Biochemist: The target is the UmuC domain of DNA polymerase IV from Streptococcus suis. Where does the binder sit?

Structural biologist: On a patch of helices and neighbouring loops, which this 66-residue minibinder meets with two helices of its own. Nothing here is measured in a lab: the structures are computed, and each effect is judged by how a prediction model rates the interface.

Biochemist: The target sequence is IIHVDMDAFFAAIEVRDSPALKGKPVIIGADPRLSGGRGVVSTCNYEARAFGIHSAMSSKEAYERCPQAIFISGNYEKYQEVGRQVREIFHRYTDLVEPMSIDEAYLDVTENKLGISSAVKIAKLIQYDIWNELHLTASAGVSYNKFLAKIASDMEKPHGLTLILPEDAVGILASLPVEKFHGVG

The starting binder, our first parent sequence, is SRRRRLARLRSNLSVFESIRREAREKLRERRRRGIGSDSDPLTRRFRQVVAAMERRMEDVRRRMRQ

Co-folded model of the target and the binder:
């Protein structure tokens, strides 16, 4: 099982499409200076995350932490189209694609379209194709079930690839915060 | 940084070379069994895999020169 999670998806798309944003903290959400202090962060890029900004944080608090951040109103139709392009890449390697949201999916590559046995190599291929063709990055996790694949994909972000083997699973599970069990299922 | 970019490209190249090598070995095995013609779906698949990896490897090498 591979879990693929796009890195800061909405913000990454906006930075890709507007080179002037490169290297700057970008927040997808209503600008609190224009909304009267209302709104929440939908997502933000890693430059903004360095200021402690995260999804679901109020836009007002995000502005207070990083007044230089650039706020962009989201364009959901654009993000859906890019998500479709990402899923087309997945389908090069397997038909067993389970989308969890616009920006993440589980892939079963046991019987993949390349006829190779290594899920790690397929995950690396997917990451490369996304980067090369869409100019975006994704993090991937590989394991023998969906739960551990999801955990693995969160361990090295952005643009990371992590494998969790059965022999490593007990130690990893013992060290996880309890909210990770609830969040993954 | 340029160093991290090159390290990532080298890693990609190694993975693509490995996939190509595996597909080529599967093609060699099918030839030894006398079934390695273009009418054989698995032979076509592994030839396509080899070609796809060669295109990606060329792409990576080009990017490493940038």
């Amino acid at each position: 099982i591979i879990h693929v999670d796009m890195d800061a998806f909405f913000a990454a798309i906006e930075v890709r499409d507007s080179p002037a944003l490169k290297g700057k903290p970008v927040i997808i959400g209503a600008d609190p200076r224009l909304s009267g202090g209302r709104g929440v962060v939908s997502t933000c890029n890693y430059e903004a995350r360095a200021f402690g900004i995260h999804s679901a944080m109020s836009s007002k608090e995000a502005y207070e932490r990083c007044p230089q951040a650039i706020f962009i109103s989201g364009n959901y139709e654009k993000y859906q189209e890019v998500g479709r392009q990402v899923r087309e890449i997945f389908h090069r390697y397997t038909d067993l694609v389970e989308p969890m949201s616009i920006d993440e999916a589980y892939l079963d590559v046991t019987e993949n379209k390349l006829g190779i046995s290594s899920a790690v190599k397929i995950a690396k291929l997917i990451q490369y194709d996304i980067w090369n063709e869409l100019h975006l990055t994704a993090s991937a996790g590989v394991s023998y079930n969906k739960f551990l694949a999801k955990i693995a994909s969160d361990m090295e972000k952005p643009h990371g690839l992590t494998l969790i083997l059965p022999e490593d699973a007990v130690g990893i599970l013992a060290s996880l915060p309890v909210e990770k069990f609830h969040g993954v299922g | 940084s340029r160093r991290r970019r090159l390290a990532r490209l080298r890693s990609n190249l190694s993975v693509f070379e490995s996939i190509r090598r595996e597909a080529r070995e599967k093609l060699r095995e099918r030839r030894r069994r006398g079934i390695g013609s273009d009418s054989d779906p698995l032979t076509r698949r592994f030839r396509q895999v080899v070609a796809a990896m060669e295109r990606r490897m060329e792409d990576v090498r080009r990017r490493m020169r940038q």

What happens with R8M/I19V?

Structural biologist: Both are in the binder's first helix. R8 lies against the target's H159 and hydrogen-bonds to it, backbone included, while I19 nestles among the target's I116, K121 and L125. The mutant is expected to be a weaker binder. M8 touches H159 and W131 without the hydrogen bonds, and both V19 and the binder's R56 lose touch with L125. Either swap could be responsible.

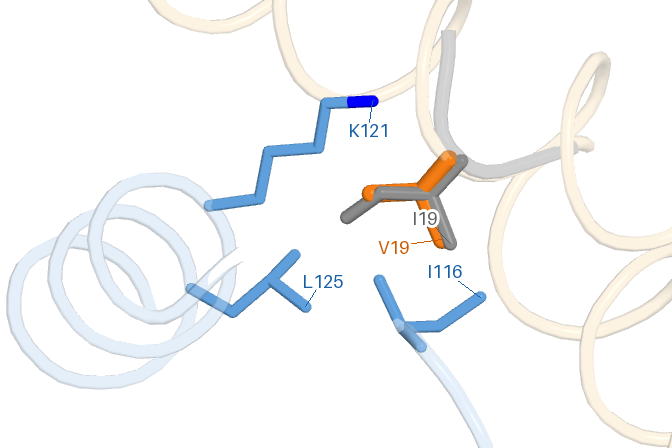
I19V beside target I116, K121 and L125, with the old side chain gray, the new one orange and target residues blue. Dashes in these pictures mark polar contacts in a single prediction; the text counts only contacts that most of the models share.

Biochemist: What about V15T/F46Y?

Structural biologist: V15, in the first helix, rests against the target's K121 and K124; F46, in the second, meets the target's G115. This is a predicted gain, and it becomes the parent sequence. T15 keeps both lysine contacts, Y46 grazes L114 and G115, and the binder's R8 now reaches W131. A small polar residue may suit the lysines, but the contacts change little and neither swap can be singled out.

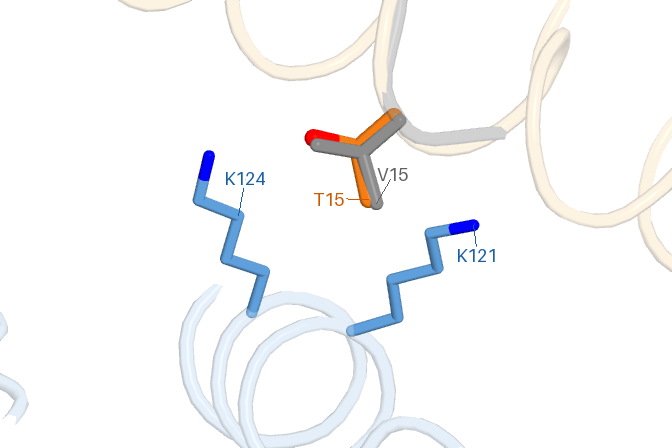
V15T beside target K121 and K124.

Biochemist: And E22S/R45L?

Structural biologist: In the parent sequence, first-helix E22 touches the target's I116, hydrogen-bonds to the S117 backbone and forms a salt bridge with K121. Second-helix R45 leans on the target's L114. Predicted binding is far weaker, with no reliable placement of the binder. Serine lacks the charge and length for that salt bridge, a plausible cost, though R45L may also contribute.

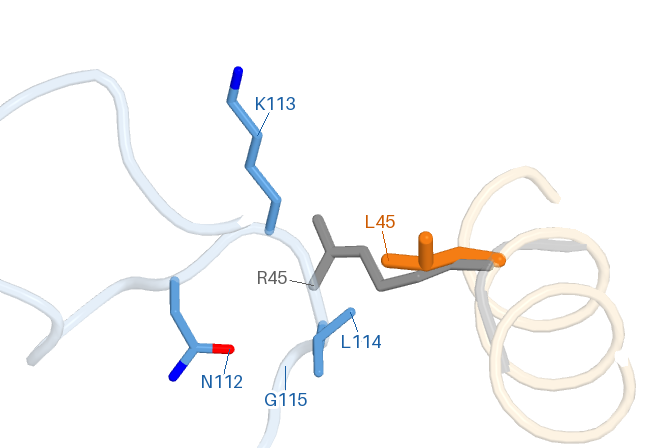
R45L laid onto the earlier pose, near target N112, K113, L114 and G115.

Biochemist: What does I19V do by itself?

Structural biologist: I19 spans the target's I116, K121 and L125, and shortening it gives a large predicted loss. Valine keeps I116 and K121 but misses L125, and the binder's R8 loses W131. Isoleucine's extra carbon appears to matter for filling this largely hydrophobic spot.

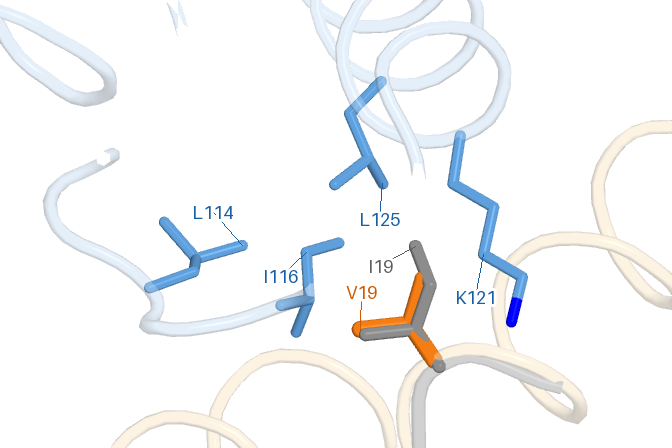
I19V beside target L114, I116, K121 and L125.

Biochemist: How does F16Y fare?

Structural biologist: F16, in the first helix, sits against the target's L125 and Y128. The swap is predicted to be strongly deleterious, and the model cannot settle on a pose. Tyrosine adds only a hydroxyl, so I infer that this spot lacks room for it or offers it no hydrogen-bond partner.

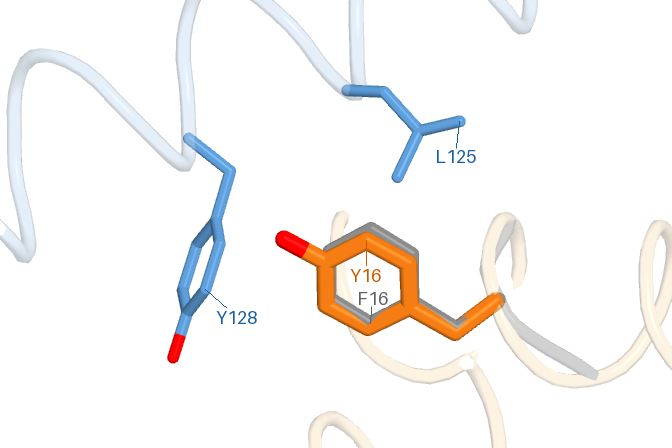
F16Y laid onto the earlier pose, beside target L125 and Y128.

Biochemist: And L42D?

Structural biologist: L42 is in the second helix and has no consistent contact with the target. The mutant is predicted to bind more tightly and becomes the parent sequence. D42 makes no consistent contact either, so the interface doesn't explain the result. An acidic residue near the start of an arginine-rich helix might stabilize the binder, but that is speculation.

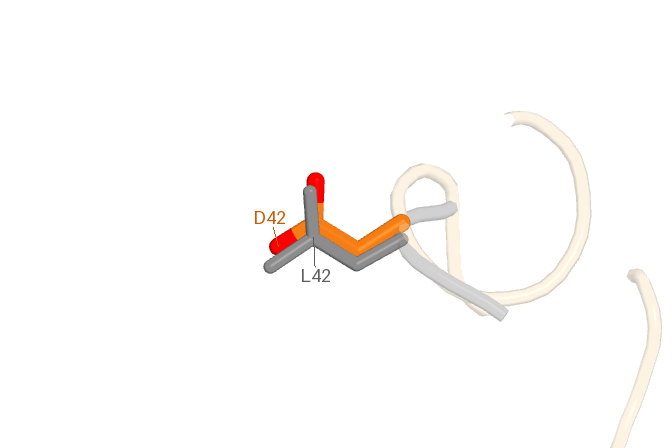
L42D, with no target residue near enough to be drawn.

Biochemist: What comes of R8F/N12F?

Structural biologist: R8 touches the target's W131 and H159 and hydrogen-bonds to the latter. N12, a turn along the first helix, touches the target's Y128. The pair is predicted to be neutral, so the parent sequence stays. F12 spreads across K124, Q127, Y128 and W131, while F8 keeps only a contact with H159, without hydrogen bonds. Better packing at 12 may offset what is given up at 8.

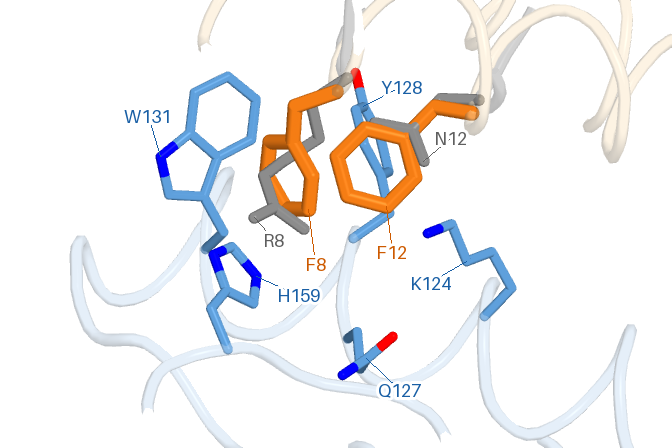
R8F/N12F beside target K124, Q127, Y128, W131 and H159.

Biochemist: And N12E/R45H?

Structural biologist: N12 meets the target's Y128, and R45 its L114. This mutant is expected to be a much weaker binder. E12 touches K124 instead of Y128. H45 keeps L114 and hydrogen-bonds to the K113 and L114 backbone, and the binder's D59 gains a hydrogen bond to Y128. However, the binder's L9 loses W131, V49 loses L114, and R56 loses its hydrogen bond to Y93. The new bonds apparently fail to repay those losses, whichever swap causes them.

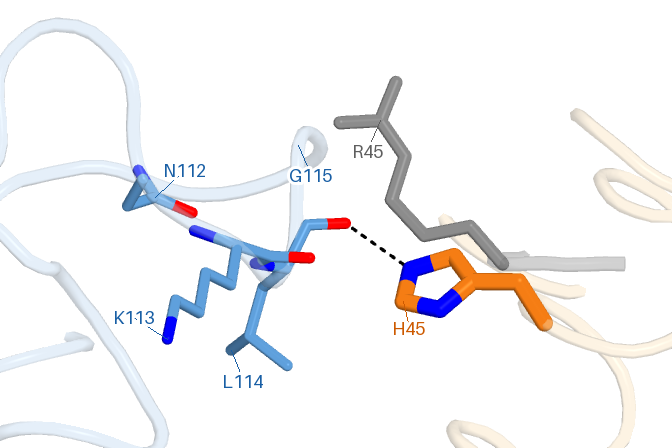
R45H beside target N112, K113, L114 and G115.

Biochemist: What about I19G/R63Y?

Structural biologist: I19 fills the space by the target's I116, K121 and L125, and R63, late in the second helix, hydrogen-bonds to the target's N132. The result is a large predicted loss. Y63 still bonds to N132, whereas G19 has no lasting target contact. Glycine is the likelier cause, since it empties that space and tends to destabilize helices, but the swaps aren't separated.

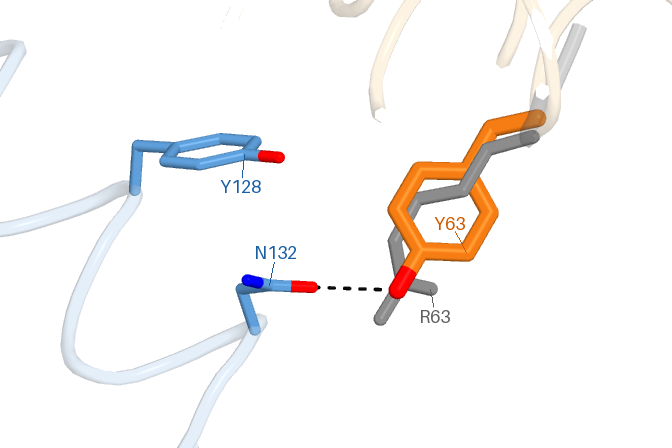
R63Y beside target Y128 and N132.

Biochemist: And I19L/V60P?

Structural biologist: I19 has those same partners, and second-helix V60 rests on the target's Y128. Predicted binding is much weaker, and no dependable pose emerges. Proline lacks the backbone NH that a helix needs and could distort this one. That leaves open whether leucine alone would be tolerated at 19.

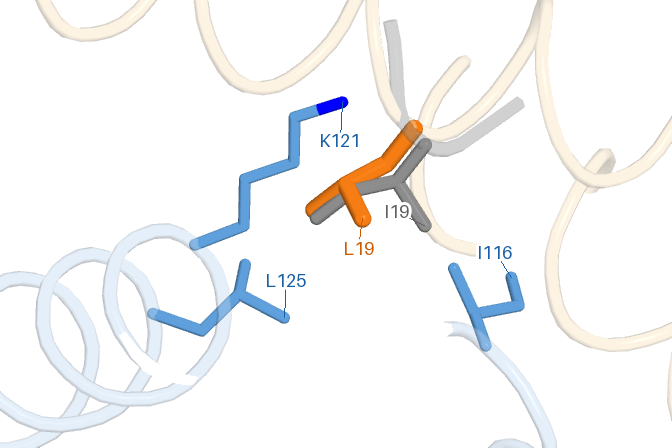
I19L beside target I116, K121 and L125.

Biochemist: What does D59I do?

Structural biologist: D59, in the second helix, only brushes the target's Y128 and N132. The swap is predicted to be deleterious. I59 just skims Y128, while the binder's R8 loses its hydrogen bond to the H159 backbone and R56 loses its bond to Y93. The effect may be indirect, perhaps a small shift in how the binder sits.

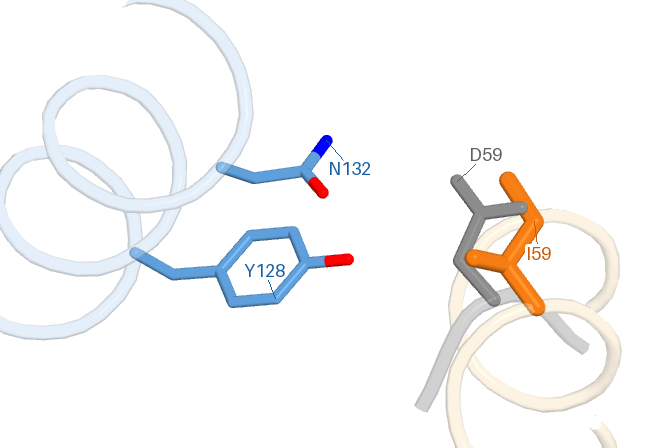
D59I beside target Y128 and N132.

Biochemist: How about I19V/R45L?

Structural biologist: I19 contacts the target's I116, K121 and L125, and R45 its L114. The mutant is predicted to bind far more weakly, and its position on the target is uncertain. I19V alone already gives a large predicted loss, so this says little about leucine at 45, except that it offers no rescue.

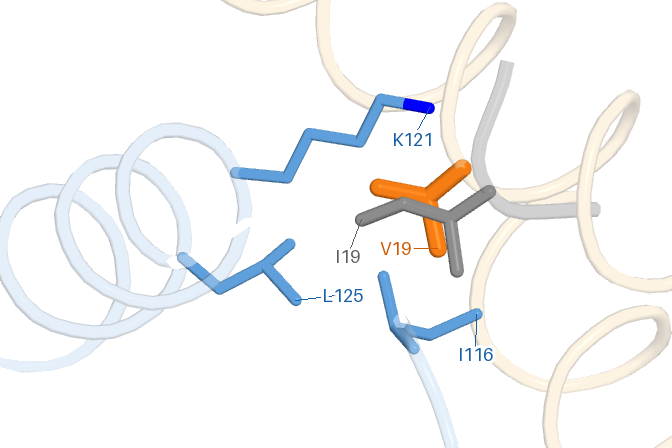
I19V beside target I116, K121 and L125.

Biochemist: And I19W/D59V?

Structural biologist: I19 is tucked among the target's I116, K121 and L125, while D59 lightly touches its Y128 and N132. This is predicted to be highly deleterious, with no trustworthy pose. Tryptophan may be too bulky for a spot that seems shaped for isoleucine, although D59V could share the cost.

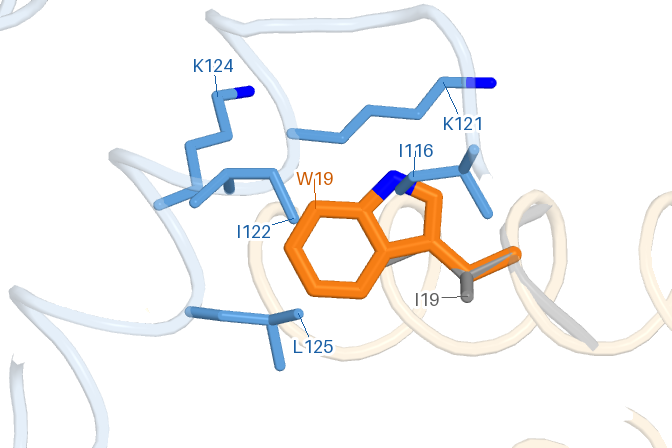
I19W laid onto the earlier pose, among target I116, K121, I122, K124 and L125.

Biochemist: What happens with R8M/N12F?

Structural biologist: R8 lies against the target's W131 and H159, hydrogen-bonding to H159, and N12 touches its Y128. Predicted binding is stronger, and this becomes the parent sequence. F12 again covers K124, Q127, Y128 and W131, and M8 touches both W131 and H159. The neutral R8F/N12F mutant differs only at 8, so methionine is favored over phenylalanine there, perhaps because its flexible chain keeps W131 within reach. F12's broad packing probably helps, but it never appears alone.

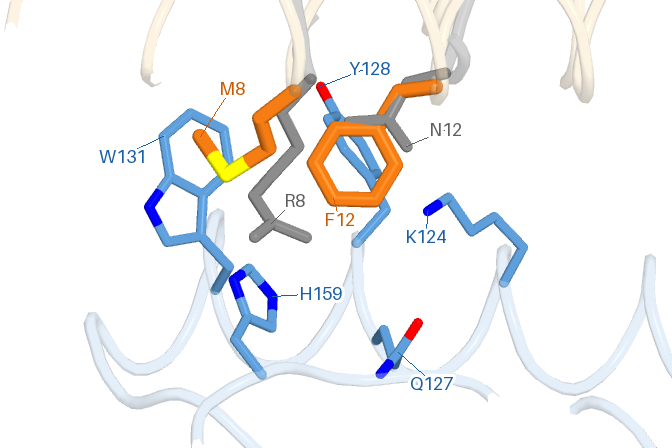
R8M/N12F beside target K124, Q127, Y128, W131 and H159.

Biochemist: And E25R/D59I?

Structural biologist: E25, in the first helix, has no regular target contact, and D59 grazes the target's Y128. Predicted binding is essentially unchanged, so the parent sequence stays. R25 finds no steady partner, and I59 only brushes Y128 and N132. The earlier predicted cost of D59I isn't apparent, which could reflect either E25R or the changed parent sequence.

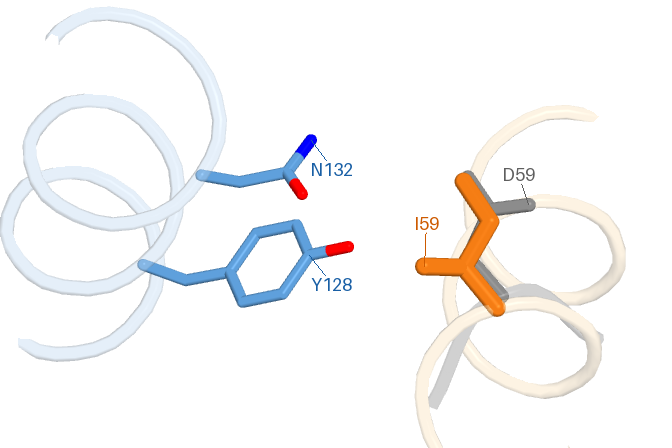
D59I beside target Y128 and N132.

Biochemist: Which design comes out best overall?

Structural biologist: The one carrying R8M/N12F/V15T/L42D/F46Y. It is expected to be a much stronger binder than the start, and its interface is predicted with confidence. Its sequence is SRRRRLAMLRSFLSTFESIRREAREKLRERRRRGIGSDSDPDTRRYRQVVAAMERRMEDVRRRMRQ

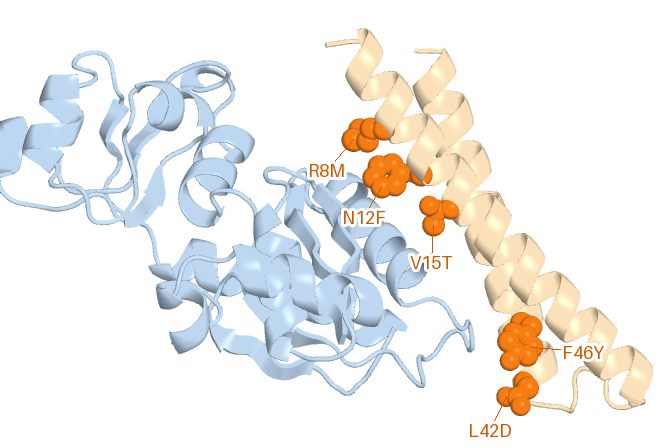
The final complex, with the target pale blue, the binder pale orange and the side chains that differ from the start as orange spheres.

Biochemist: So what does this target want from a binder?

Structural biologist: The predictions favor a closely fitted hydrophobic centre. The clearest cases are binder I19, against the target's I116, K121 and L125, and binder F16, against its L125 and Y128. They also favor binder M8 with F12, a flexible chain and an aromatic ring covering the target's Y128, W131 and H159. Binder L9, V49, M53 and V60 extend the nonpolar surface, though none is probed alone.

Around that centre, the best model has polar side chains. Binder S11 and S18 hydrogen-bond to the target's K124 and K121, E22 engages K121 and S117, R56 pairs with D129, and R63 bonds to N132. Binder T15 by the lysines and Y46 by the target's G115 are favored as a pair, and D42 is favored without a steady target contact.

The predictions argue against shortening I19 or adding a hydroxyl to F16. Every mutant that replaces E22 or R45, or puts glycine, proline or tryptophan at the helical positions tried, also has far weaker predicted binding, but those swaps come in pairs, so the warnings are less certain.